Q: The target is dynein light chain from Panagrolaimus sp. JU765.

Target sequence: MSSPKTGKPMLRKSLNLSEDVTKAALELVGKAVDGRRNYVDMAEFIKKTFDTKFGGVWAVFVCKNGGSYVPNDKGEVVVDLDDLMFTIIKCRDAR

Starting minibinder: DNVLVFAANNSGRMTKEDFELVKRTAFRKLKNLFKDDPEKLRKLERAVSRIFEEAARKGRPIQIDIQELLDRLAAAQ

Predicted complex (target, then binder):
Amino acid sequence: MSSPKTGKPMLRKSLNLSEDVTKAALELVGKAVDGRRNYVDMAEFIKKTFDTKFGGVWAVFVCKNGGSYVPNDKGEVVVDLDDLMFTIIKCRDAR
Amino acid sequence: DNVLVFAANNSGRMTKEDFELVKRTAFRKLKNLFKDDPEKLRKLERAVSRIFEEAARKGRPIQIDIQELLDRLAAAQ
Repeated sequence: MSSPKTGKPMLRKSLNLSEDVTKAALELVGKAVDGRRNYVDMAEFIKKTFDTKFGGVWAVFVCKNGGSYVPNDKGEVVVDLDDLMFTIIKCRDAR
Repeated sequence: DNVLVFAANNSGRMTKEDFELVKRTAFRKLKNLFKDDPEKLRKLERAVSRIFEEAARKGRPIQIDIQELLDRLAAAQ
């Protein structure tokens, strides 16, 4: 048996965000982990890509063994990959 | 190990309310991750609060690696 690849990104929640943003989150989480070992680099990659692609101000949390619900009225997408939980929140719309 | 990392824009476009939302989110995750070690949680919350306050005053990016912060707190003893 070859070494198993990491699991695929799984959508846990998407709230007040478009389908395009939700799909981008799944794609970018996969890309973030594939080329990086440093969790800060993963979070920064996703945040910078979201800021550029969608505008506004975004924050990204990477949490190991996370499972907590995070309420956010402005927009939130949560993606699981293996034992990591990526929380991407919209702080502010683009101006 | 428990890992919580965070990155946010330092363009000066974040309001005080935006910073509070992000900080509240970070603290909720910290509380869930460290609920069994309240002394460590208090130290982390204090350190994280200082980082947020400094970033807000100076318009600096917020990047926090909780494991790295824990390692520094342990080394300072």

All structures and binding changes here are computational predictions, not experimental observations.

I need a binder at least as good as the starting design. Does S11E/R28Q/N32I clear that bar?

A: Yes, it is predicted to surpass it, and becomes the working design. On the binder's first helix, N32 only grazes target G67, whereas I32 rests against G66 and G67, whose exposed backbone may suit a nonpolar side chain. R28Q trades target P71 for V70, and loop position 11 makes no lasting contact either way.

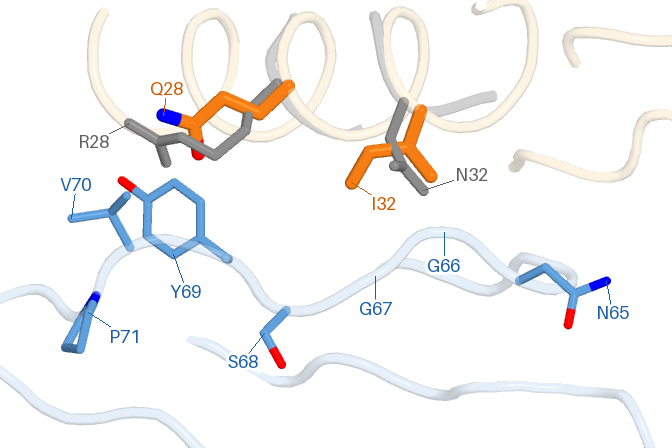
N32I and R28Q beside target residues N65 to P71, with old side chains gray, new ones orange and target residues blue. Each close-up shows one of several predicted models, with close polar atoms joined by dashes; the description keeps to bonds found in a majority of the models.

Q: Does D1S/F6V/N9S/Q63L bind more tightly than the working design?

A: Yes, far more tightly in the model, and all four substitutions carry forward. On the binder's first strand, S9 gains a hydrogen bond to target K47, and the smaller V6 still meets target F61. On the second strand, L63 lies against target E44, replacing glutamine's hydrogen bond. Position 1 stays peripheral. Binder A8 also reaches target A59, and binder R13 forms a salt bridge with target D93. The first strand may sit better, though no single substitution can be credited.

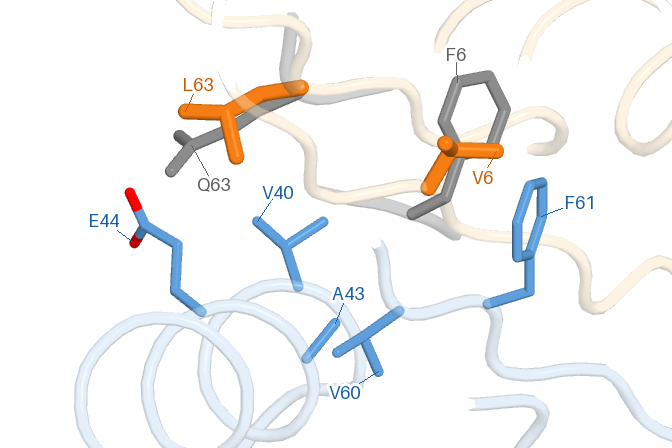
F6V and Q63L with target V40, A43, E44, V60 and F61.

Q: What verdict would you give A7K/L63Y?

A: Strongly unfavourable; predicted binding drops sharply, so neither is kept. Binder A7 nestles against target A43 and E44 and makes a backbone hydrogen bond to V60. Lysine loses these contacts, perhaps because it is too long for the space. Binder Y63 touches target V40 instead of E44.

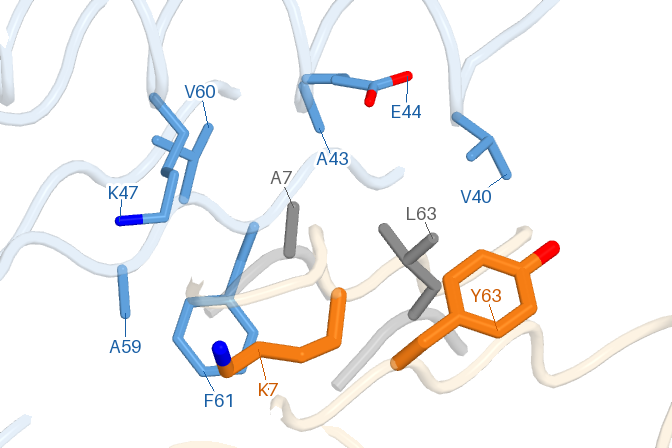
A7K and L63Y with target V40, A43, E44, A59 and V60.

Q: Does the binder do better with L4I/M14S/Q28I/I32V?

A: No, it is predicted to bind much worse, and the working design stands. Binder I4 gains target Y39, and I28 gains target Y69 and P71. However, M14S gives up the loop's contact with target C91, and V32 reaches target G66 but not G67. Lost nonpolar contact may outweigh the gains.

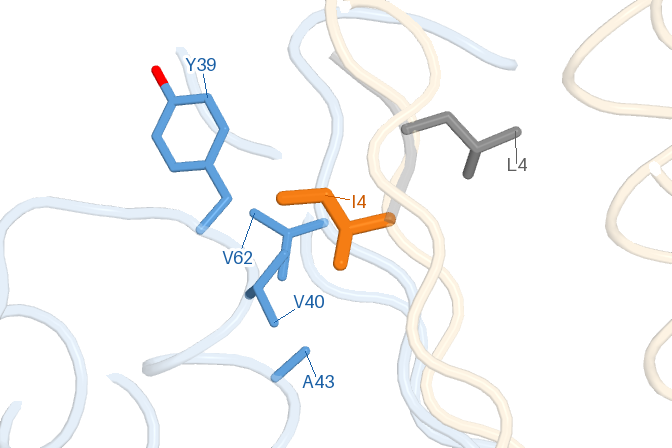
L4I near target Y39, V40, A43 and V62, with the old binder laid onto the new pose.

Q: Is A7M/A8W/D18Y/V22R a tighter or a looser binder?

A: Far looser by prediction, so it is dropped. Its placement on the target is uncertain, leaving the new contacts unknown. In the working design, A7 sits against target A43 and E44, A8 and V22 meet target A59, and D18 forms salt bridges with target K74 and R92. Crowding and lost charge pairing are plausible causes.

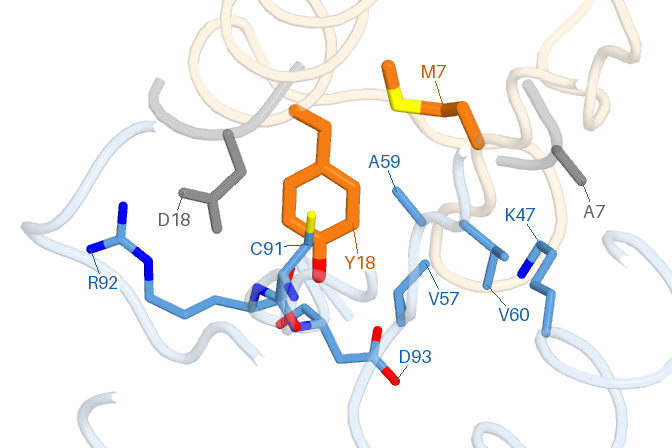
D18Y and A7M laid onto the earlier design's pose, near target K47, V60, C91 and R92.

Q: Does V5A/T25V at least match the working design?

A: Yes, its computed binding is better, and both substitutions are adopted. Binder A5 gives up valine's side-chain contact with target V62 but retains the backbone hydrogen bond, along with Y39 and V40. In the helix, T25V swaps a hydroxyl for a methyl beside target F61, which plausibly suits that aromatic ring. Either change could be responsible.

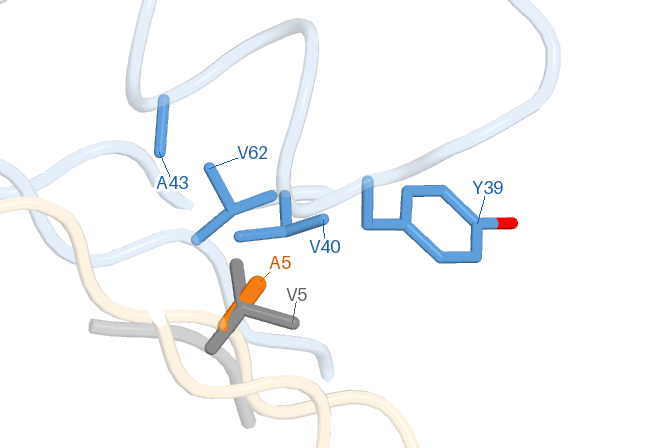
V5A with target Y39, V40, A43 and V62.

Q: Does D18Q/L21M/V22I bind more tightly?

A: No, less tightly in the model, so it is set aside. Neutral Q18 hydrogen-bonds to the backbone of target C91 but loses aspartate's salt bridges with K74 and R92. L21M moves from target P71 and K74 to I89, and V22I adds target C91. These contacts apparently fail to replace the charge pairing.

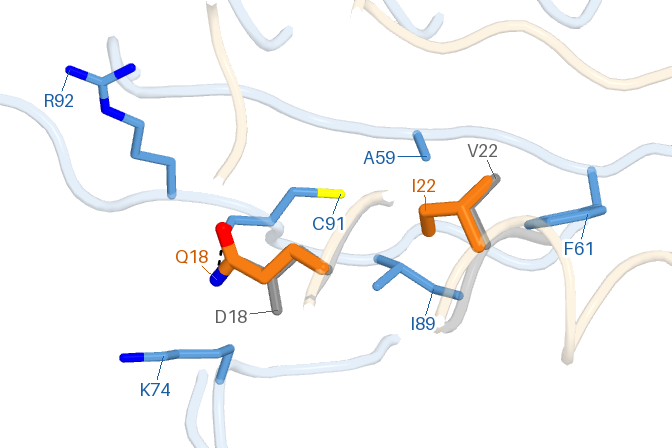
D18Q and V22I with target A59, F61, K74, C91 and R92.

Q: How would you judge V3L/R24K?

A: Neutral; predicted binding is flat, and the working design stays. Binder V3 lies against target Y39, C63 and K64, with a backbone hydrogen bond to K64, while leucine only skims them. Binder position 24 loses a marginal contact with target P71. The contacts don't explain why so little changes.

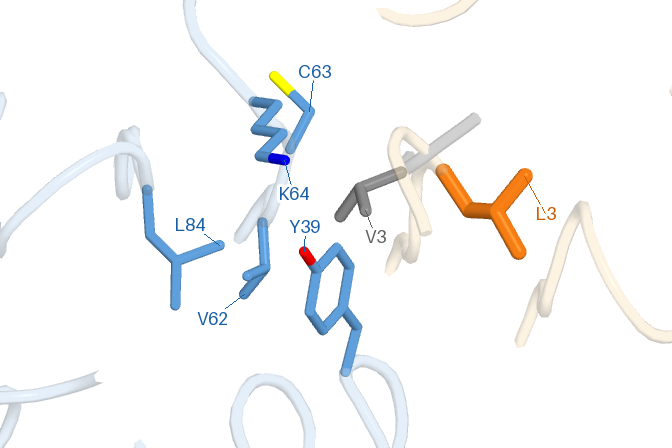
V3L with target Y39, V62, C63 and K64.

Q: Is binding better with L4R/L63M?

A: No, it is expected to be much worse, and neither is retained. Binder M63 meets target V40 and E44 just as leucine does. Binder R4 reaches target Y39, but its neighbour A5 loses Y39 and V40, and binder V6 loses target F61. This suggests a disturbed first strand.

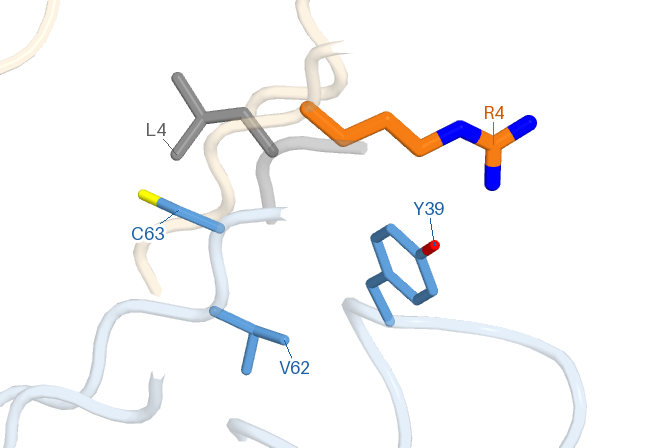
L4R with target Y39, V62 and C63.

Q: Is the V6E/A7L/I32F mutant tighter or looser?

A: Much looser, as modelled, and it is discarded. V6E leaves target F61 and brings a negative charge near target E44, where repulsion is likely. Binder L7 loses alanine's close fit and its backbone bond to target V60, and the strand's bond to target V62 goes too. Binder F32 adds target G66, evidently without compensating.

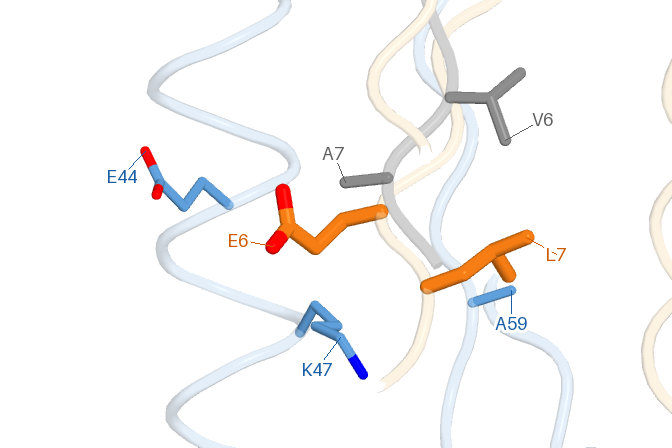
A7L and V6E near target E44, K47 and A59, with the old binder laid onto the new pose.

Q: Is V6Y/D65M at least as good as the working design?

A: No, predicted binding falls far short, so it is not kept. The binder shifts: Y6 leaves target F61 for V40, A43 and E44 and bonds to the V60 backbone, while binder A5 moves onto F61. The strand seems to slip by one residue. D65M also removes a second-strand contact with target V40.

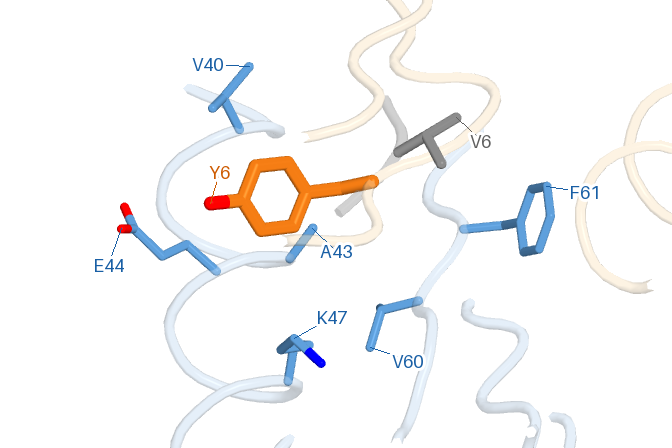
V6Y with target V40, A43, E44, V60 and F61.

Q: Does Q28W tighten binding?

A: No, computed binding is about as tight, and Q28 stays. Glutamine touches target Y69 and hydrogen-bonds to its backbone, whereas tryptophan lies across S68 and Y69. Broader contact may offset the missing bond.

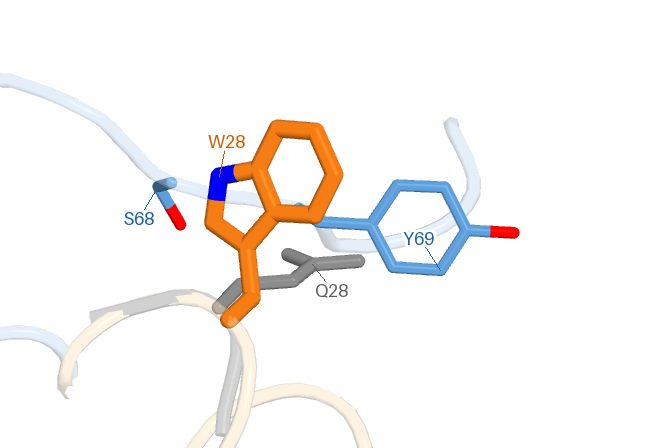
Q28W with target S68 and Y69.

Q: What is the verdict on L63I?

A: Neutral; modelled binding hardly moves, so L63 remains. Isoleucine keeps target E44 but loses V40, suggesting that this particular contact contributes little.

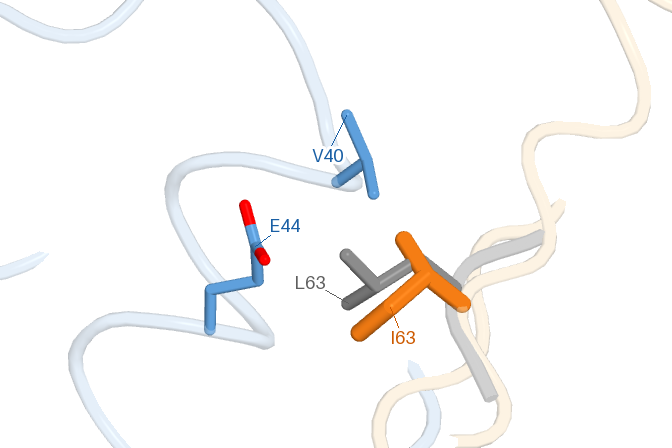
L63I with target V40 and E44.

Q: Does A7D/I32Q/E68Y improve binding?

A: No, it is predicted to be about the same, and is not adopted. Despite the like charge of target E44, binder D7 preserves alanine's contacts and the backbone bond to target V60, perhaps because aspartate is short. Binder Q32 only brushes target G66 and G67, and position 68, in the third helix, makes no stable contact before or after.

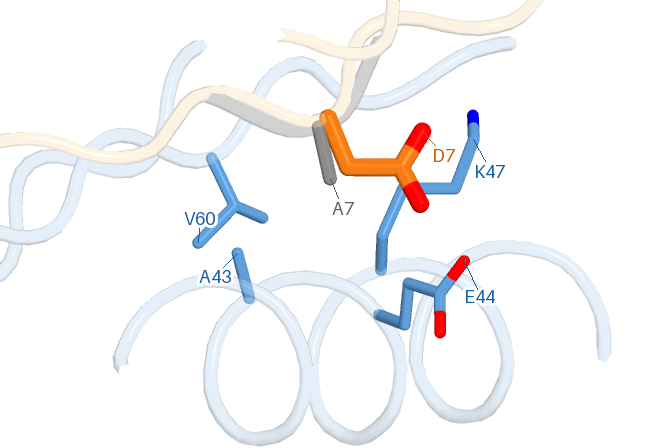
A7D with target A43, E44, K47 and V60.

Q: Is N2P tighter or looser than the working design?

A: Tighter, by prediction, and it carries forward. Neither residue holds a contact with the target, so contacts don't explain the gain. Proline might stiffen the loop leading into the binder's first strand.

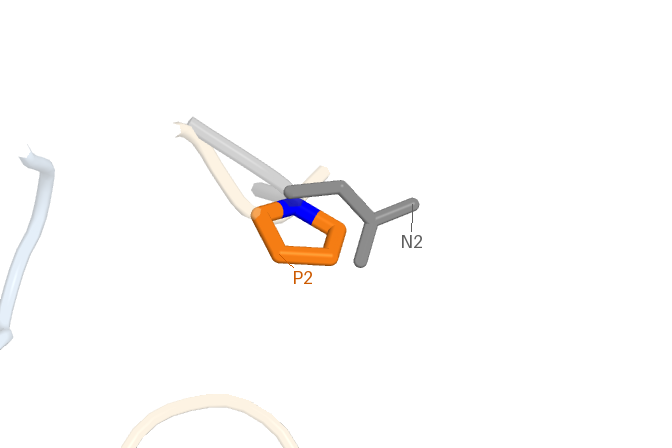
N2P, with no target residue close enough to be drawn.

Q: Does A5I/A7S/R13Y/L21M meet the bar the working design now sets?

A: No, its computed binding falls short, and it is left behind. Binder I5 adds contact with target A43 and V62, and S7 hydrogen-bonds to target E44. However, R13Y exchanges target V57 and A94 for a bond to R92, L21M leaves target P71 and K74 for N72, I89 and C91, and binder D18 loses its salt bridge with K74. Disruption around the loop and helix may outweigh the strand's gains.

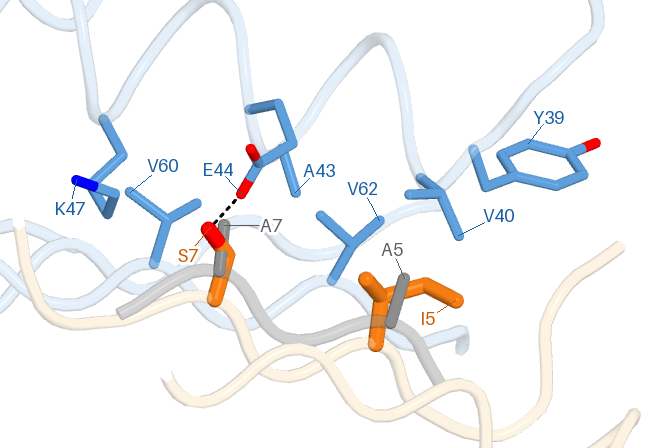
A5I and A7S with target Y39, V40, A43, E44, V60 and V62.

Q: Does V3A/I32V bind more tightly?

A: No, about as tightly in the model, so the working design is unchanged. Binder A3 loses target C63 but keeps Y39, K64 and the backbone bond, while V32 largely withdraws from the target's glycines. Both positions appear fairly tolerant.

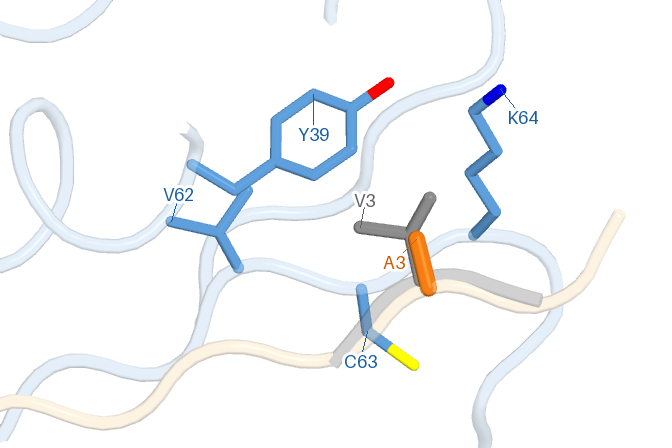
V3A with target Y39, V62, C63 and K64.

Q: Which design is best overall?

A: The one carrying D1S/N2P/V5A/F6V/N9S/S11E/T25V/R28Q/N32I/Q63L. It is predicted to bind far better than the start, with a confidently modelled interface.

Final sequence: SPVLAVAASNEGRMTKEDFELVKRVAFQKLKILFKDDPEKLRKLERAVSRIFEEAARKGRPILIDIQELLDRLAAAQ

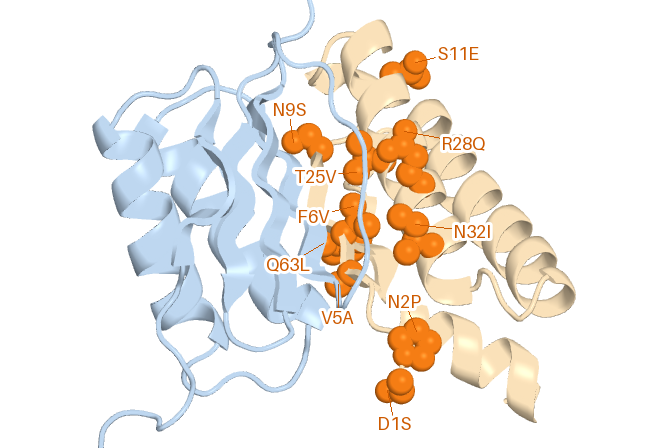
The whole final complex, with the target pale blue, the binder pale orange and side chains that differ from the start as orange spheres.

Q: What does this target want from a binder?

A: The predictions favour a strand that pairs with the backbone of target V60 and V62 and carries compact side chains: alanine at binder positions 5, 7 and 8, valine at 6 against target F61, and serine at 9 bonding to target K47. Proline is favoured at binder position 2, the only gain traced to a single substitution.

On the helix, they favour nonpolar V22 and V25 over target F61, and an acidic residue at 18 pairing with target K74 and R92. The binder's R13 and M14 cover target V57 and C91. Binder positions 3, 28, 32 and 63 accept some variety.

The predictions argue against long or bulky side chains at binder position 7, glutamate or aromatic rings at 6, replacing L4, and giving up the contacts of R13, M14 or D18. Those warnings are inferences from mutants with several substitutions, but they share a theme: extra contacts seldom pay when strand pairing or the salt bridges suffer.